Client: The target is dTTP/UTP pyrophosphatase, with this sequence: MSILQKLVLASGSPRRIELLQQAGIEPDRILPADIDETPLRAEHPRSLAKRLSTEKAEKAFASLKTETGYAPSFVLAADTVVAVGRRILPKAETLDDAANCLGLLSGRSHRVYSGICLITPGGKLRQRLVETRVRFKRLPREEIEAYVASGEWRGKAGGYAVQGLAGSFVVKLVGSYTNIVGLPLYETVALLSGEGFKIHQSWLTARP

The starting minibinder has this sequence: GKEEIIRFLEKEQDRLQKKDYAVYDAVYETHLMVEEAEREGDKERARKLKALYRRLARIYREVARQENIVHRMLWILDEL

Folding the sequences together gives this model.
């Protein structure tokens, strides 16, 4: 009946693709949604993550419906925001961005919010907002400089990639590691399953 | 000595971080309540909640200011 289910990932993030693959989920198509990601005036970090993930999913869904030969598909989008209280940290694009982010995060706890949005083939919209709390050790100036020189931070919310060298900065986390990476797998799998996406079939054919 | 000052500031940093998260959670919950009151058209409730929001935001800004001071002191001491 539903063995021809289609999944479109509205994100170009290699990390999100890899995380889905860890759960045995292969997107049939990658369709990044190009939206204005600028926070609204005084926008709370949680509101931003929820809004952007929803807008990305909606834009990708609308785009697919206009394609010749469109097959009804599940559309999944996510957006990840790093914050210290109300302060939204940017995706680091310059050396200064990265150094500023690390200086702010050094010796502090911060929160990582991911919004996830699923639109079913019939157009039903489901949302989740996932929070993880992360505590960094105090970072000596020399360590910040070495990390910035590594380039690992490039394009990352909050100026760090937890999967890499910056994993050594984390003293404690409360929540999920995959949320910090960019896609909370438990909640994502729960949303897909709850809307009838068959996940466990691929596990029957998976190899270790 | 220097080590005692660092221990004191680390305790202050932990205390302020806990307060920051508690106050910010209250700020955010109040924000959601304002949005709900506005969606329901309850103008009086929205006004009262906006007043509460502004007071909590003021408290948050003071906590954040103190946090930044402690953060800078620790930064300076780490370089000595």

Consultant: Every structure and mutation effect here is inferred from computer predictions, not measured.

Client: The first design is Tyr24→Val/Asp25→Thr. Binder Tyr24 hydrogen-bonds to target His44 and rests against Gly85 and Arg86, while binder Asp25 forms salt bridges with target Arg46 and Arg111. What happens?

Consultant: Predicted binding is weaker, and the binder cannot be placed reliably. Short, neutral side chains probably replace neither the ring's reach nor the acid's charge, though the two effects can't be separated. The starting sequence remains the working design.

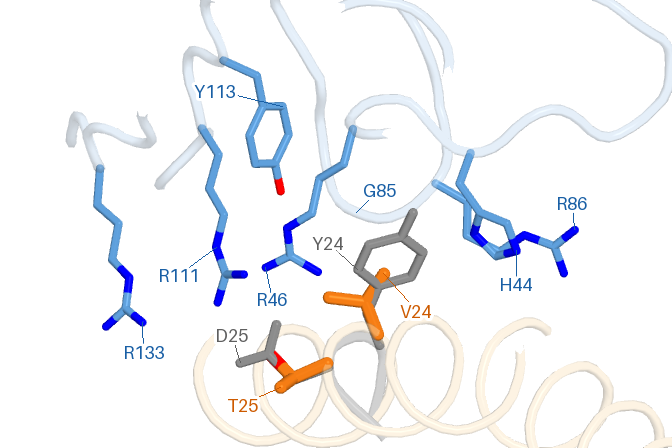
Tyr24→Val/Asp25→Thr is overlaid on the earlier pose near target His44, Arg46, Arg86 and Arg111, with old side chains gray, new ones orange and target residues blue. Dashes in these pictures mark polar contacts in a single prediction; the text counts only contacts that most of the models share.

Client: What about Gln17→Tyr/Glu79→Met? Binder Gln17 hydrogen-bonds to target Gly107 and Ser109 and lies against Arg108. Binder Glu79 pairs with target Arg141.

Consultant: This is a poorer predicted binder, with no dependable placement to inspect. Tyrosine may fit badly against the target loop, and methionine cannot form a salt bridge. Either mutation could be responsible, and neither is kept.

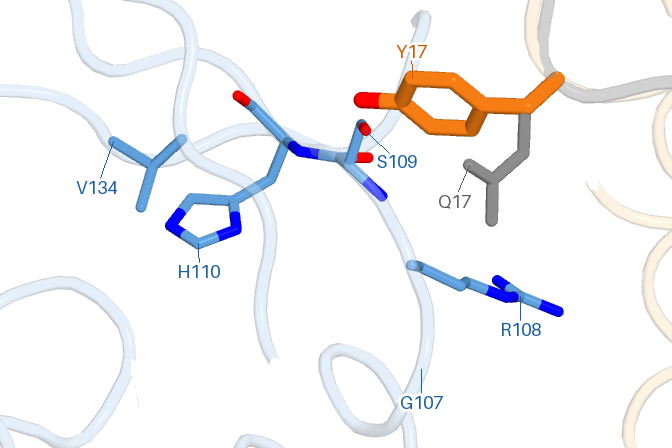
Gln17→Tyr is overlaid on the earlier pose beside target Gly107, Arg108 and Ser109.

Client: Binder Asn68, on the second helix, hydrogen-bonds to target Arg108. What does Asn68→Ala do?

Consultant: It is predicted to impair binding, so it is dropped. The bound arrangement is uncertain, but a methyl group plausibly leaves the arginine without a polar neighbor at this spot.

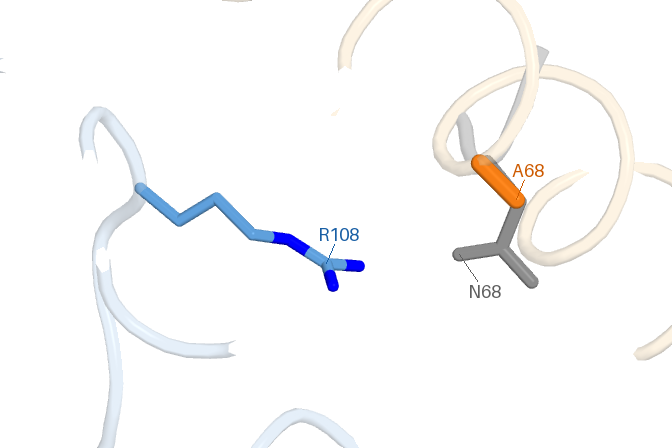
Asn68→Ala is shown with target Arg108.

Client: And Tyr60→Glu/Asn68→Asp? Binder Tyr60 only grazes target Val84, Gly85 and Arg86, and Asn68 has that hydrogen bond to Arg108.

Consultant: Predicted binding is much stronger, and this becomes the working design. Asp68 forms salt bridges with target Arg87 and Arg108, while Glu60 just reaches Arg86. Contacts along the binder's first helix also rearrange, with Tyr21 taking over from Tyr24 against target Gly85. Added negative charge likely suits these arginine-rich loops, but neither mutation can take the credit alone.

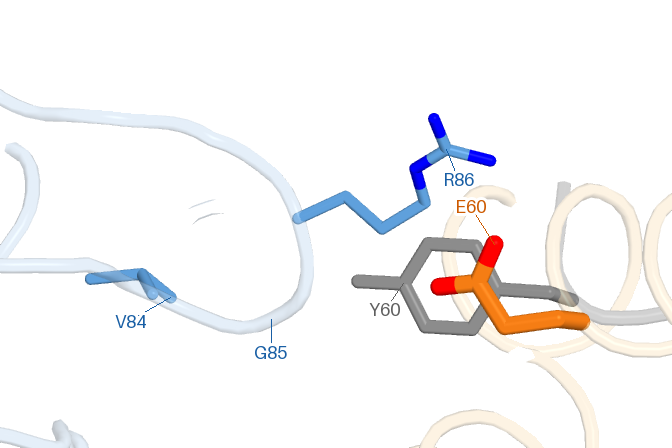
Tyr60→Glu is shown beside target Val84, Gly85 and Arg86.

Client: Asp68→Glu lengthens the acid that now bridges target Arg87 and Arg108. Does that matter?

Consultant: Predicted binding is about the same. Glu68 pairs with Arg108 alone, and binder Glu10 gains packing against target Arg138. The link to Arg87 appears dispensable. The working design keeps Asp68.

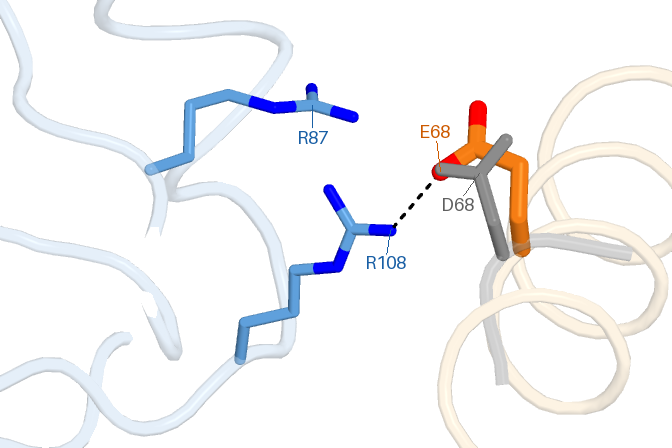
Asp68→Glu is shown with target Arg87 and Arg108.

Client: Next is Val27→Met/Glu60→Tyr. Binder Val27 brushes target His44 and Arg86, and Glu60 is in marginal contact with Arg86.

Consultant: That design is expected to be a weaker binder and is set aside. Both new side chains lie against Arg86, and Tyr60 hydrogen-bonds to its backbone, but binder Glu67 loses its salt bridge to target Arg108. Charge may be worth more here than extra packing, although Met27 could also be the problem.

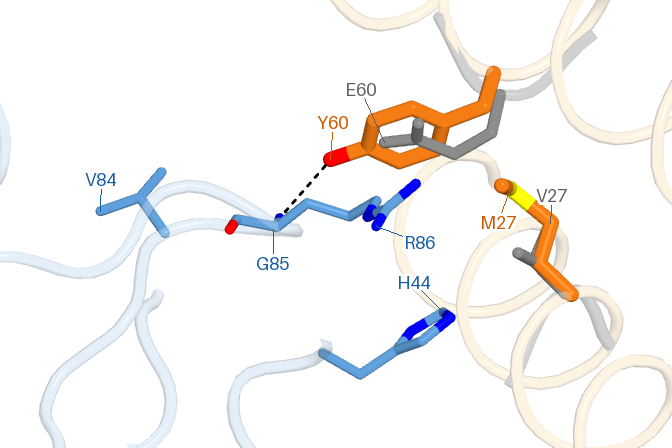
Val27→Met/Glu60→Tyr is shown near target His44, Val84, Gly85 and Arg86.

Client: Binder Asp78 makes a salt bridge with target Arg138. How does Asp78→Asn fare?

Consultant: It leaves predicted binding essentially unchanged. Asn78 hydrogen-bonds to Arg138 and rests against it, while binder Glu10 loses its own salt bridge to that arginine. A neutral polar partner seems sufficient, though Asp78 stays.

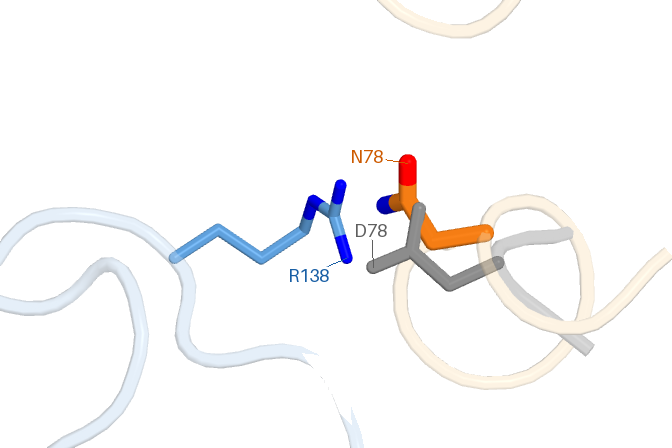
Asp78→Asn is shown with target Arg138.

Client: Tyr24→Phe removes a hydroxyl. In the working design, Tyr24 hydrogen-bonds to target His44 and packs against both His44 and Arg86.

Consultant: The result is a far poorer predicted binder, with no trustworthy bound position. Since the ring is preserved, the hydroxyl appears important, perhaps because it suits the polar surroundings rather than because of one particular bond. Tyr24 is retained.

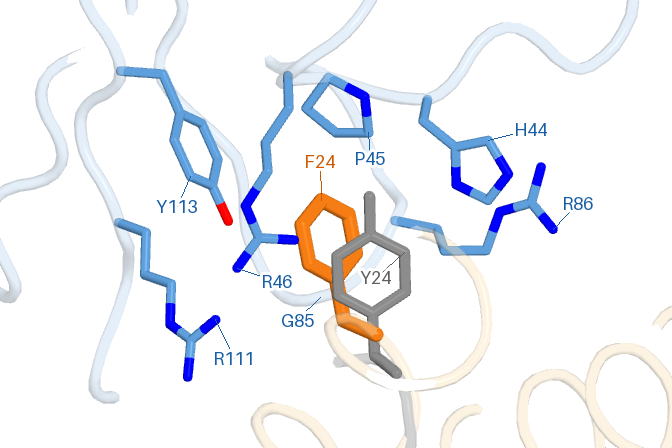
Tyr24→Phe is overlaid on the earlier pose among target His44, Pro45, Arg46 and Arg86.

Client: What of Gln13→His? Binder Gln13 now only skims target Gly107 and Arg108.

Consultant: There is no appreciable change in predicted binding. Histidine skims the same residues, suggesting that this position contributes little. The working design keeps Gln13.

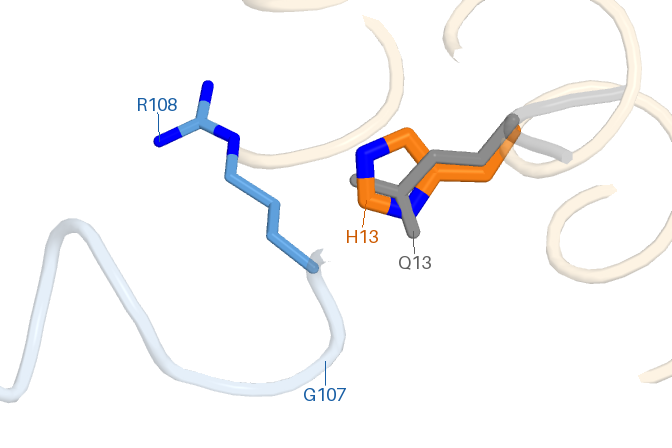
Gln13→His is shown beside target Gly107 and Arg108.

Client: Binder Asp20 makes only faint contact with target Gly85. What follows from Asp20→Met?

Consultant: It is predicted to improve binding and joins the working design. Met20 settles against Gly85. Elsewhere, binder Trp75 gains contact with target Gly103, and binder Tyr24 loses its hydrogen bond to target His44. Glycine leaves the loop's backbone accessible, and a flexible, nonpolar side chain probably covers it better than a short acid does.

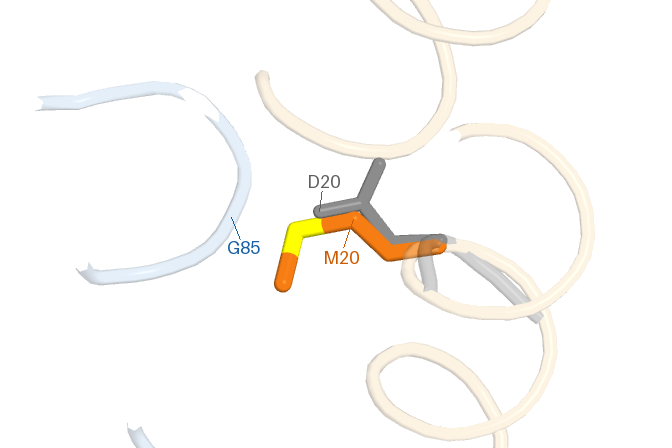
Asp20→Met is shown with target Gly85.

Client: How about Gln17→Arg? Binder Gln17 lies against target Arg108 and Ser109 and hydrogen-bonds to the Ser109 backbone.

Consultant: Predicted binding is weaker, so Gln17 stays. Arg17 still touches Ser109, but without the hydrogen bond or the Arg108 contact. Binder Asp14 also loses its salt bridge to target Arg135, and binder Tyr21 its packing against Ser109. A larger side chain may fit this loop poorly, and a positive one may also be repelled by Arg108.

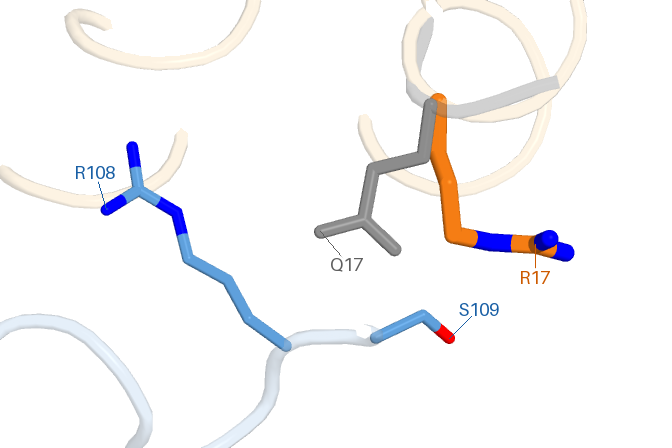
Gln17→Arg is shown beside target Arg108 and Ser109.

Client: Binder Glu67 forms a salt bridge with target Arg108. What is the effect of Glu67→Tyr?

Consultant: It is predicted to impair binding severely and is not kept. Tyr67 leans on Arg108 but cannot balance its charge. Binder Gln13 and Gln17 gain hydrogen bonds, yet Gln17 loses its packing against Arg108, and binder Tyr21 loses its hold on target Ser109. The acid probably both attracts the arginine and helps organize the neighboring contacts.

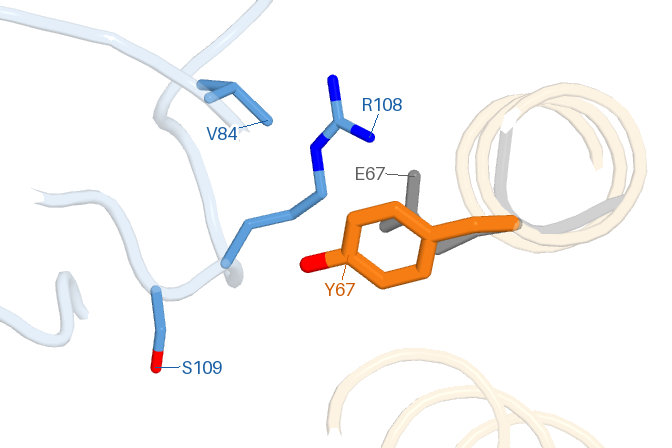
Glu67→Tyr is shown near target Val84, Arg108 and Ser109.

Client: Then there is Tyr24→Val/Glu60→Trp. Binder Tyr24 now sits against target Pro45 and Arg86, while Glu60 lies along Arg86 and forms a salt bridge with it.

Consultant: This is expected to be a much weaker binder. Val24 touches target Gly85 and Arg86, and Trp60 also meets Arg86, but the binder shifts, and its His31 and Tyr53 lose contact with target His44. Losing the tyrosine, trading the acid for a bulky ring, or both may unseat this region. The working design is unchanged.

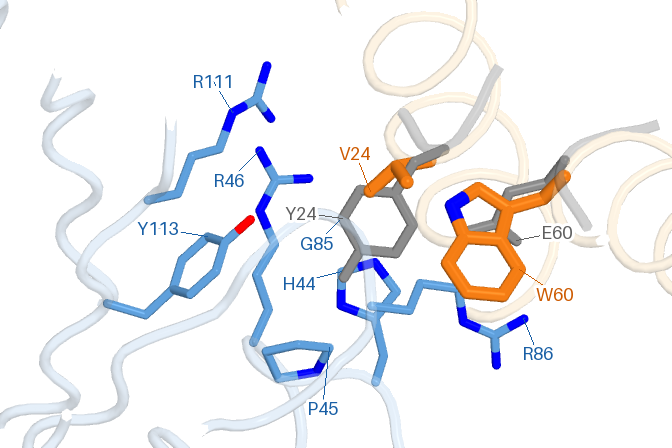
Tyr24→Val/Glu60→Trp is shown among target His44, Pro45, Gly85 and Arg86.

Client: What does Asp25→Trp do? Binder Asp25 still pairs with target Arg46 and Arg111.

Consultant: Predicted binding is far weaker. Trp25 finds no consistent partner, and binder Tyr53 no longer packs against target His44. These arginines seem to favor a compact carboxylate over a large neutral ring, so Asp25 remains.

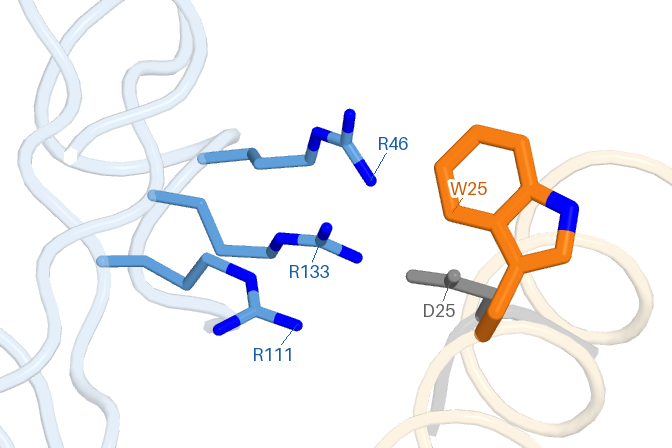
Asp25→Trp is shown with target Arg46, Arg111 and Arg133.

Client: And Asp68→Ser? In the working design, Asp68 has a salt bridge to target Arg108.

Consultant: It is a comparable predicted binder. Ser68 scarcely reaches Arg108, while binder Tyr24 gains a hydrogen bond to target Arg46. Charge at position 68 appears optional in this setting, perhaps because binder Glu67 already pairs with Arg108. Asp68 stays.

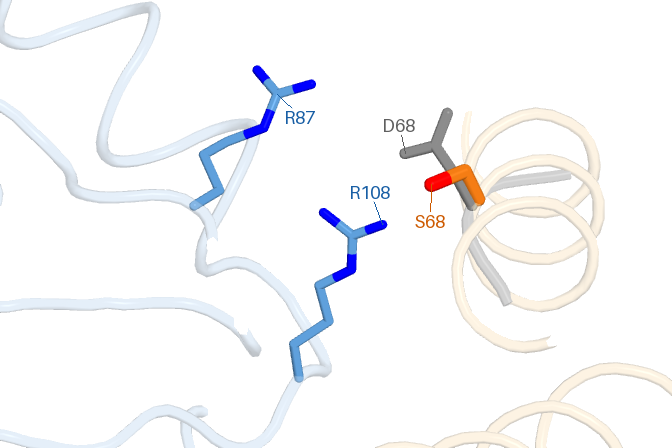
Asp68→Ser is shown beside target Arg87 and Arg108.

Client: Which design comes out best overall?

Consultant: The one carrying Asp20→Met/Tyr60→Glu/Asn68→Asp, a far better predicted binder than the start, with a confidently modelled interface. Its sequence is: GKEEIIRFLEKEQDRLQKKMYAVYDAVYETHLMVEEAEREGDKERARKLKALYRRLARIEREVARQEDIVHRMLWILDEL

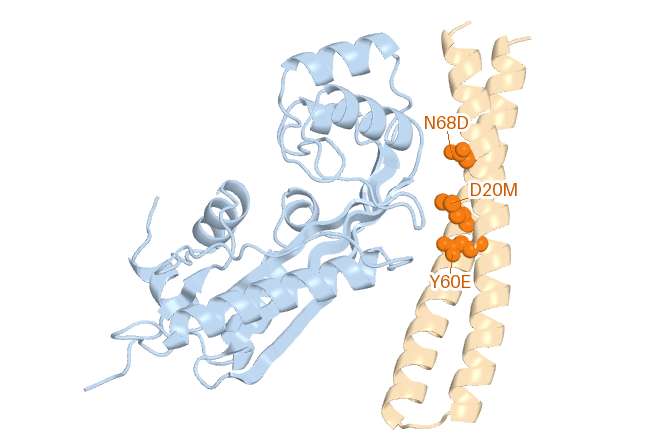
The whole final complex is shown with the target pale blue, the binder pale orange and the side chains from Asp20→Met/Tyr60→Glu/Asn68→Asp as orange spheres.

Client: So what does this target want from a binder?

Consultant: The predictions favor acids facing its arginines, most clearly binder Asp25 at target Arg46 and Arg111, and binder Glu67 at target Arg108. Binder Glu60 also looks suited to target Arg86, though it only ever changes alongside another mutation. On the binder's first helix, they favor Tyr24 with its hydroxyl, nonpolar Met20 over target Gly85, and Gln17 bonded to the backbone of target Ser109.

Binder position 68 seems to prefer a polar side chain: aspartate, glutamate and serine fare alike, whereas alanine falls below asparagine. Position 78 tolerates an amide, and position 13 a histidine. The binder's Tyr21, Tyr28, His31, Tyr53, His71 and Trp75 add ring contacts in the model, but their importance is untested.

The predictions argue against replacing the key acids with aromatic rings, putting a bulky or positive residue at position 17, or trimming Tyr24.